# Mutating a minibinder against an HTH crp-type protein

## The starting design

The target was an HTH crp-type domain-containing protein from the Asgard group, possibly a single domain of it, and the binder was a helical minibinder of 92 residues. All structures and effects on binding were computed, not measured.

Target sequence: MTMIQELLLVNITKNCFSTYSSRLIFTLISKSDFCTRNELADWTGFSSITISRYVQEFGKASLIENAPGIVYLSDFGKKVFESLGDLFQKEIEIANNINYDL

Starting binder: MTVLSVMKEAFRKLRKNEDAKEVFADFIDKLKKIMEENPELKKVLEKLIKRVEKVIKEAEKNPDMSVDERLKLMRELVVDFAADEEELKKKQ

Folding the sequences together gives this model.
């Protein structure tokens, strides 16, 4: 991993993954082949406003793609999730429990 | 049974490297059942089924297609369906 890639990941982490909510939502998107905003709200219990705010921010950072009614990782977002795997360890565990129960 | 749940099932099967022709054929069978139970979705599901039939032909022409390439084809089906469903909602 180059110094430029490391700085990019640090900036993305600060801008997009600073909160538990942001990390959990991104982890759920990352573990899905695709999902809907309603699924994200149902899985997390977060408000529609919270879900929409994070989805918009992930889109601005090119971490996800938006199609009408669905959300999924971009190629860049997949690389970011894989590169920052340790950052999401707790959220991956939570997501596994949510998917099992839902 | 919903279209989205059937799509997610197809993704799981493709990720496990199940035979692509069989996965897409099973997907068509389930879409036809959903269409019978939901006549209001007939036009959208007929378009989706036609696109899946094209994907089956492409898979037959390229049997060495990677799992990642198959998943990309499935993603395109999802994106196209979502666009068609959105257009249907605008007409209602």
């Amino acid at each position: 991993m180059t110094m430029i890639q490391e700085l990019l990941l640090v900036n993305i982490t600060k801008n997009c993954f600073s909160t538990y909510s942001s990390r959990l939502i991104f982890t759920l998107i990352s573990k899905s082949d695709f999902c809907t905003r309603n699924e994200l709200a149902d899985w997390t219990g977060f408000s529609s406003i919270t879900i929409s705010r994070y989805v918009q921010e992930f889109g601005k950072a090119s971490l996800i793609e938006n199609a009408p009614g669905i959300v999924y990782l971009s190629d860049f977002g997949k690389k970011v999730f894989e590169s920052l795997g340790d950052l999401f360890q707790k959220e991956i565990e939570i997501a596994n429990n949510i998917n099992y129960d839902l | 049974m919903t279209v989205l749940s059937v799509m997610k099932e197809a993704f799981r099967k493709l990720r496990k490297n199940e035979d692509a022709k069989e996965v897409f054929a099973d997907f068509i069978d389930k879409l036809k059942k959903i269409m019978e139970e939901n006549p209001e979705l007939k036009k959208v599901l007929e378009k989706l089924i036609k696109r899946v039939e094209k994907v089956i032909k492409e898979a037959e022409k390229n049997p060495d297609m990677s799992v990642d390439e198959r998943l990309k084809l499935m993603r395109e089906l999802v994106v196209d369906f979502a666009a068609d469903e959105e257009e249907l909602k605008k007409k209602q």

The binder met the target with two helices. On helix 1, L4, M7, K8 and F11 gathered around F34, an aromatic residue in a target loop. F11 also touched target D33, while K8 and R15 formed salt bridges with target E39 and D33, respectively. On helix 4, V78 reached the same F34, and R75, V79, A82 and E86 lay along target A67, P68, I70 and Y72, a largely nonpolar patch of strands and loop.

Each trial mutated the template, meaning the best design up to that point.

## Trial 1: E53K

Compared with the template, E53K was predicted to bind more weakly. Neither glutamate nor lysine at this helix 3 position made lasting contact with the target, so the contacts did not explain the loss. The mutation was dropped.

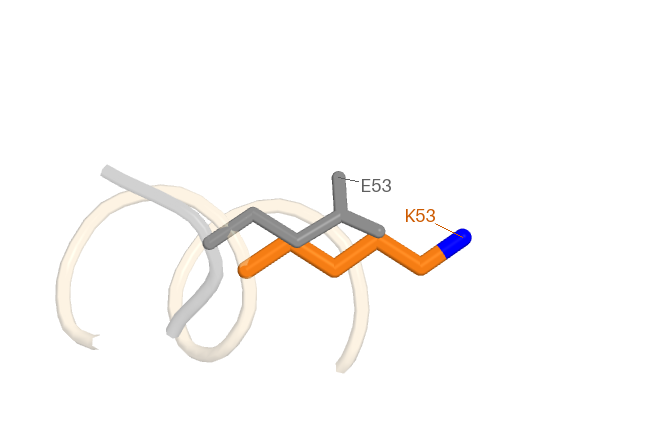
E53K, with no target residue near enough to draw; close-ups show the old side chain in gray, the new in orange and target residues in blue. These views use one predicted model apiece and draw its polar contacts as dashes; only those that persist from model to model count as bonds in the text.

## Trial 2: K33A

K33A in the binder left predicted binding about as it was. This helix 2 position stayed clear of the target with either side chain, which probably explains the tolerance. The template kept its lysine.

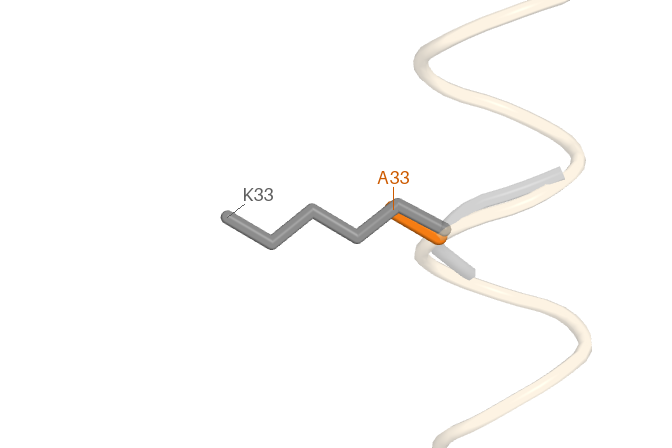
K33A in the binder, with no target residue close enough to be shown.

## Trial 3: F11L and A82V

The F11L and A82V variant was computed to be strongly detrimental to binding. F11 had rested on target D33 and F34, and A82 on target I70, but the variant could not be placed reliably. Losing an aromatic face or adding a branched side chain might each have disturbed the fit. Their effects could not be separated, and both were discarded.

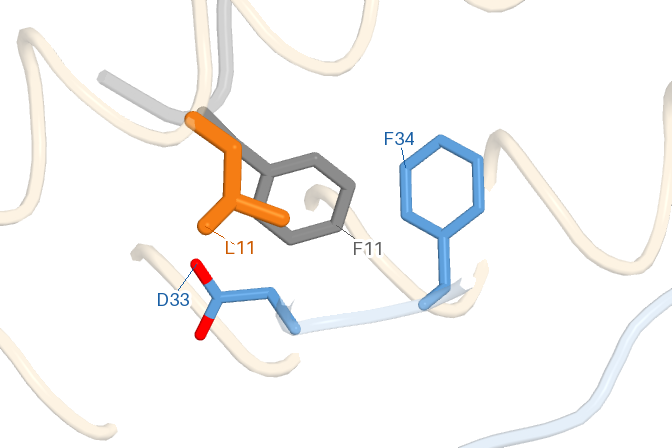
F11L beside target D33 and F34.

## Trial 4: V78L

Following V78L, predicted binding was enhanced. Valine on helix 4 had touched only target F34, whereas the longer leucine reached both F34 and I70. Binder L4 also gained contact with target I70, and A82 with target P68. The extra carbon probably filled space between two hydrophobic target residues. V78L entered the template.

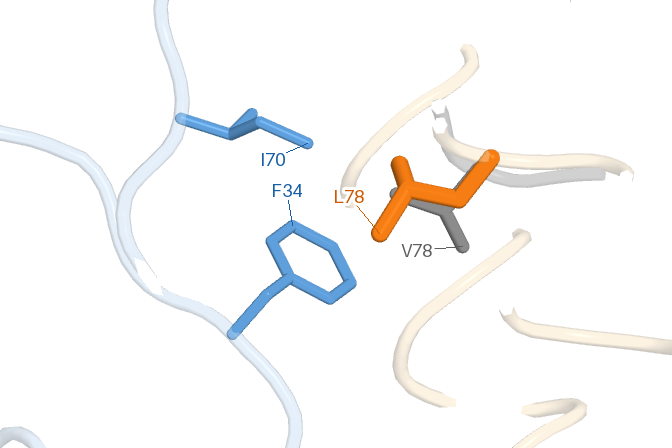
V78L with target F34 and I70.

## Trial 5: A82W

Adding A82W was expected to make binding much weaker. Alanine had sat against target P68 and I70, and with tryptophan no dependable binding pose emerged. Helix 4 apparently lay too close to the target here to admit a bulky indole ring. Alanine was retained.

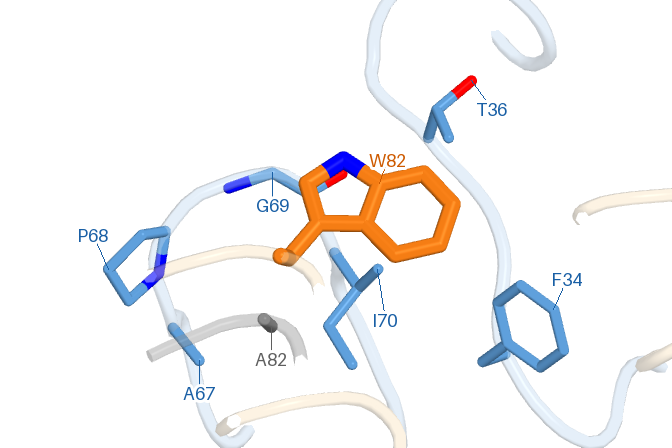
A82W among target F34, T36, A67, P68, G69 and I70.

## Trial 6: L4E and A82S

In the L4E and A82S variant, modelled recognition of the target was far poorer. Glutamate at position 4 kept the contact with target F34 but lost I70. Serine at position 82 only grazed target A67, P68 and I70, where alanine had packed against the last two. Both mutations brought polar groups to a hydrophobic surface, a plausible cost that could not be assigned to either alone. Neither was kept.

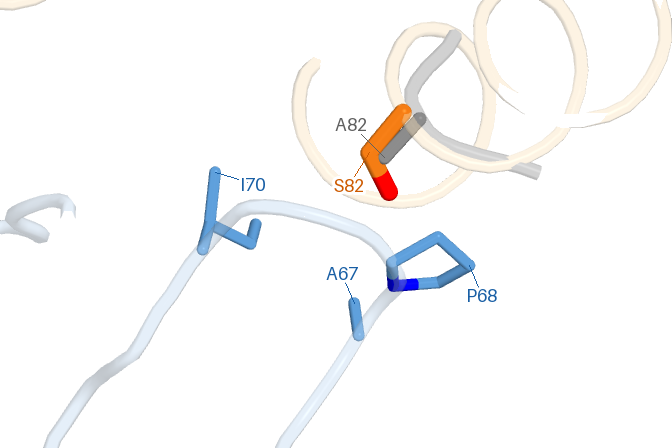
A82S near target A67, P68 and I70.

## Trial 7: R75E and A82G

Against the template, R75E with A82G gave much weaker predicted binding. R75 had hydrogen-bonded to the backbone of target D33 and leaned on Y72, although it lay near the like charge of target K78. The variant had no trustworthy pose. Glutamate may have been repelled by D33, while glycine removed the methyl group facing target P68 and I70 and may have loosened the helix. The pair was rejected with the cause unresolved.

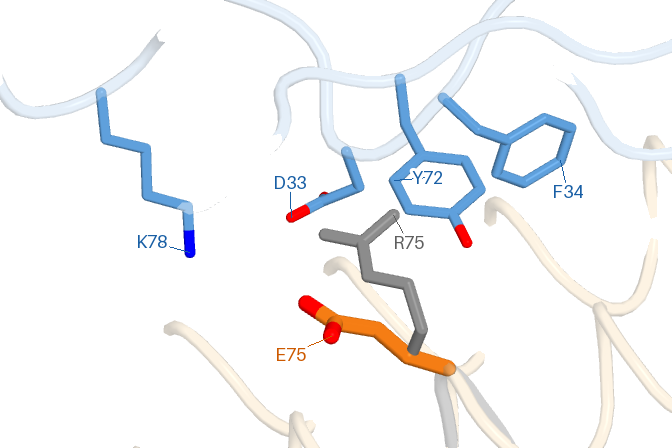
R75E laid onto the earlier design's pose, with target D33, F34, Y72 and K78.

## Trial 8: A83Y

A83Y strengthened predicted binding. Alanine had scarcely reached target P68, but tyrosine packed against both A67 and P68. Aromatic rings often stack well on proline, and this position, unlike its neighbor 82, seemed to have room for one. A83Y joined V78L in the template.

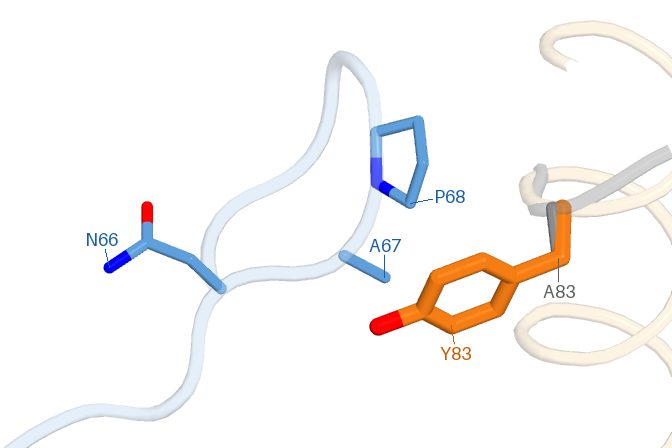
A83Y alongside target N66, A67 and P68.

## Trial 9: V79A

V79A was computed to be highly detrimental. Valine had packed against target Y72, whereas alanine lost that contact and merely brushed A67 and I70. Binder L4 also lost its contact with target I70. Removing two methyl groups probably left a gap whose effects spread across the interface. Valine stayed.

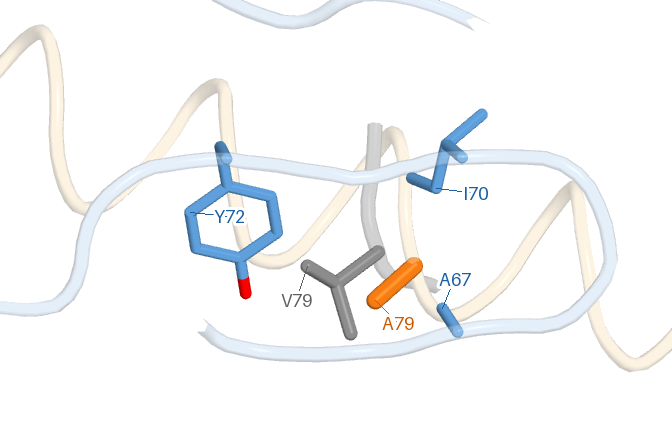
V79A facing target A67, I70 and Y72.

## Trial 10: R12T

After R12T, predicted binding was essentially unaltered. The helix 1 arginine had touched L102, the target's last residue, and threonine made no persistent contact. A contact with a chain end, often a mobile region, evidently contributed little. The template was unchanged.

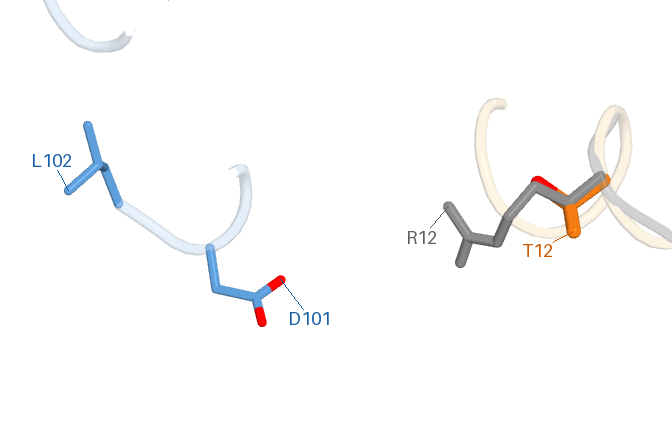
R12T with target D101 and L102.

## Trial 11: L4Y

Introducing L4Y was expected to make little difference to binding. Tyrosine preserved leucine's contacts with target F34 and I70 and added one with T36. The position thus seemed to accept either large side chain, and the added contact brought no clear benefit. Leucine remained.

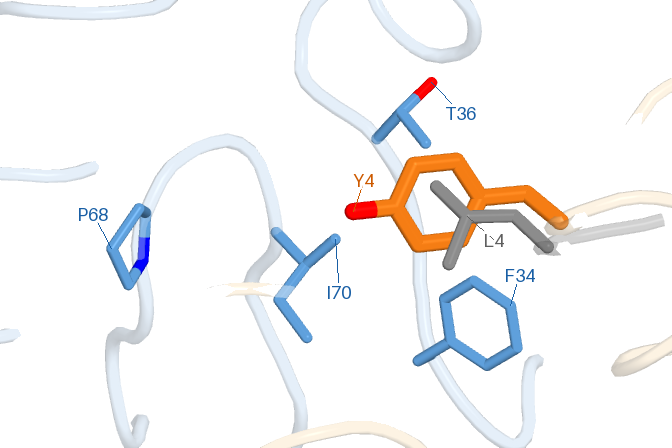
L4Y among target F34, T36, P68 and I70.

## Trial 12: M7F and L71K

With M7F and L71K, modelled recognition of the target was better. Phenylalanine packed on target F34 as methionine had, perhaps more snugly, ring against ring. On helix 4, L71 had made no stable target contact, while lysine formed a salt bridge with target D33. Either mutation or both could have produced the gain, and they entered the template together.

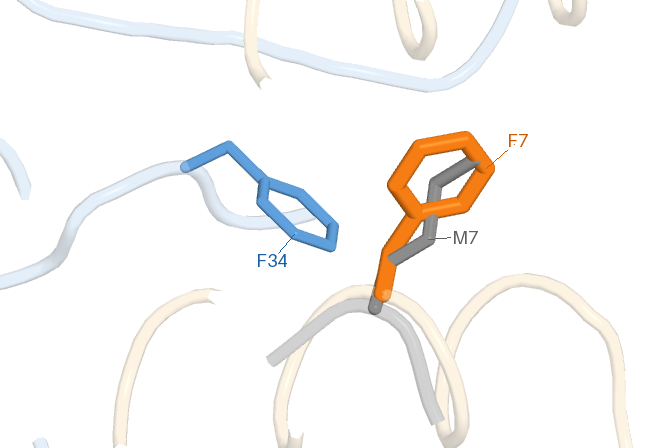
M7F next to target F34.

## Trial 13: R75F

Relative to the template, R75F was predicted to be a weaker binder. Phenylalanine touched target D33 and Y72 but could not supply arginine's hydrogen bond to the D33 backbone. A new salt bridge between binder R12 and target D101 did not make up the difference. Packing alone appeared insufficient at this polar site, and arginine was kept.

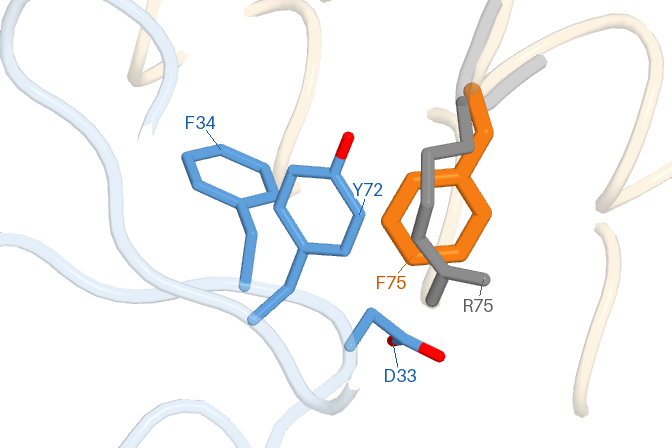
R75F with target D33, F34 and Y72.

## Trial 14: E86D

E86D left the expected binding much the same. Both acidic side chains on helix 4 touched target P68, so this contact apparently did not depend on glutamate's extra length. The mutation was not adopted.

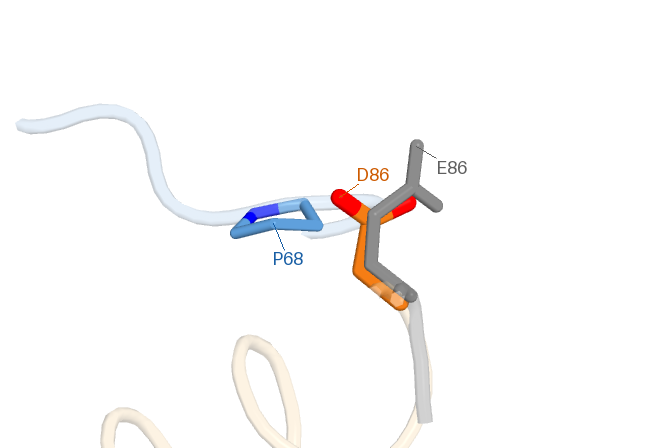
E86D beside target P68.

## Trial 15: K8S and Y83L

The combination of K8S and Y83L was computed to be detrimental. Serine still touched target F34 but lacked lysine's hydrogen bond to the F34 backbone and its salt bridge with target E39. Leucine at position 83 kept target P68 but lost A67. Each mutation gave up contacts, so either could have accounted for the decline. Both were set aside.

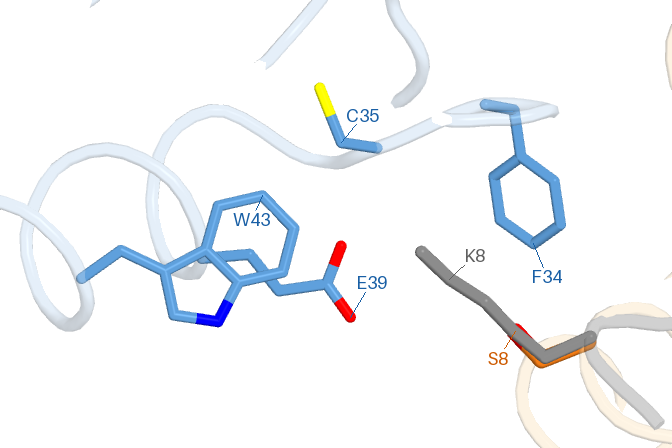
K8S near target F34, C35, E39 and W43.

## Trial 16: K8H

Following K8H, predicted binding was enhanced. Lysine's salt bridge and backbone hydrogen bond disappeared, but histidine packed against target F34 and E39 and hydrogen-bonded to E39. Its compact polar ring may have suited a site where an aromatic and an acidic residue lie together. K8H was carried forward.

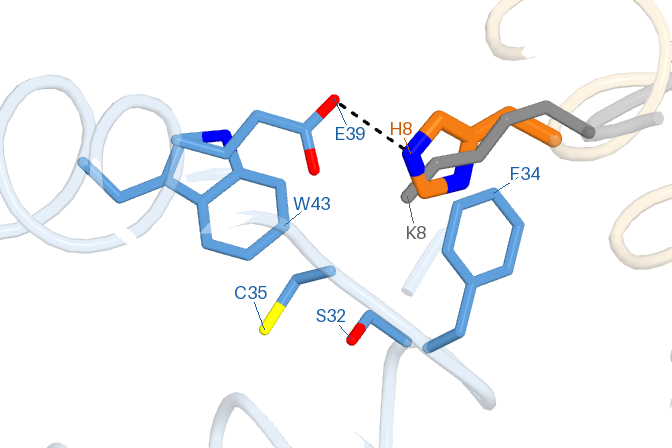
K8H with target S32, F34, C35, E39 and W43.

## The final design

The best design overall combined M7F, K8H, L71K, V78L and A83Y. It was predicted to bind far better than the starting design, with a confidently modelled interface.

Final binder: MTVLSVFHEAFRKLRKNEDAKEVFADFIDKLKKIMEENPELKKVLEKLIKRVEKVIKEAEKNPDMSVDERKKLMRELLVDFAYDEEELKKKQ

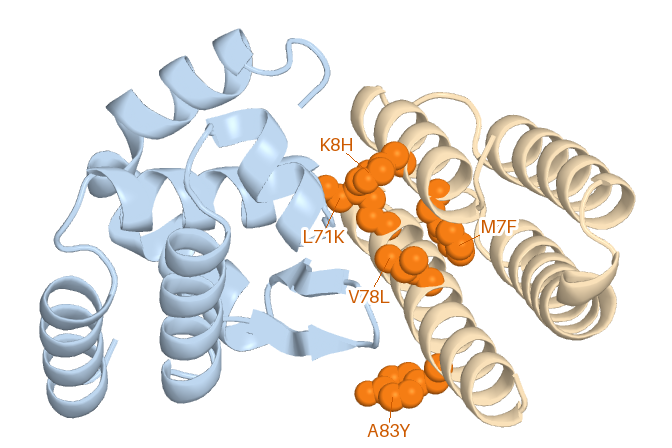
The whole final complex, with the target in pale blue, the binder in pale orange and the side chains that differ from the start as orange spheres.

## What this target wants from a binder

The predictions favored a hydrophobic enclosure around target F34, built from binder L4, F7, F11 and L78. Leucine served better than valine at position 78, where it also reached target I70, and position 4 accepted leucine or tyrosine. Beside this cluster, histidine at position 8 combined packing with a hydrogen bond to target E39 and was preferred to lysine.

Along the target's A67 to Y72 patch, the predictions favored side chains of closely matched size: valine at binder position 79, alanine at 82 and tyrosine at 83. Around target D33 they favored basic residues able to donate hydrogen bonds. R15, K71 and R75 all formed salt bridges with it in the final model, although only R75 was tested alone. Binder D68 also paired with target K78 but was never varied, while positions 12, 33 and 86 tolerated the substitutions tried.

The predictions argued against shrinking V79 to alanine, putting a bulky ring at position 82, trading R75 for a purely nonpolar side chain, and making E53K, despite its distance from the interface. Every variant that replaced A82 fared much worse, but only tryptophan was tried alone, so the case against valine, serine and glycine there was less certain.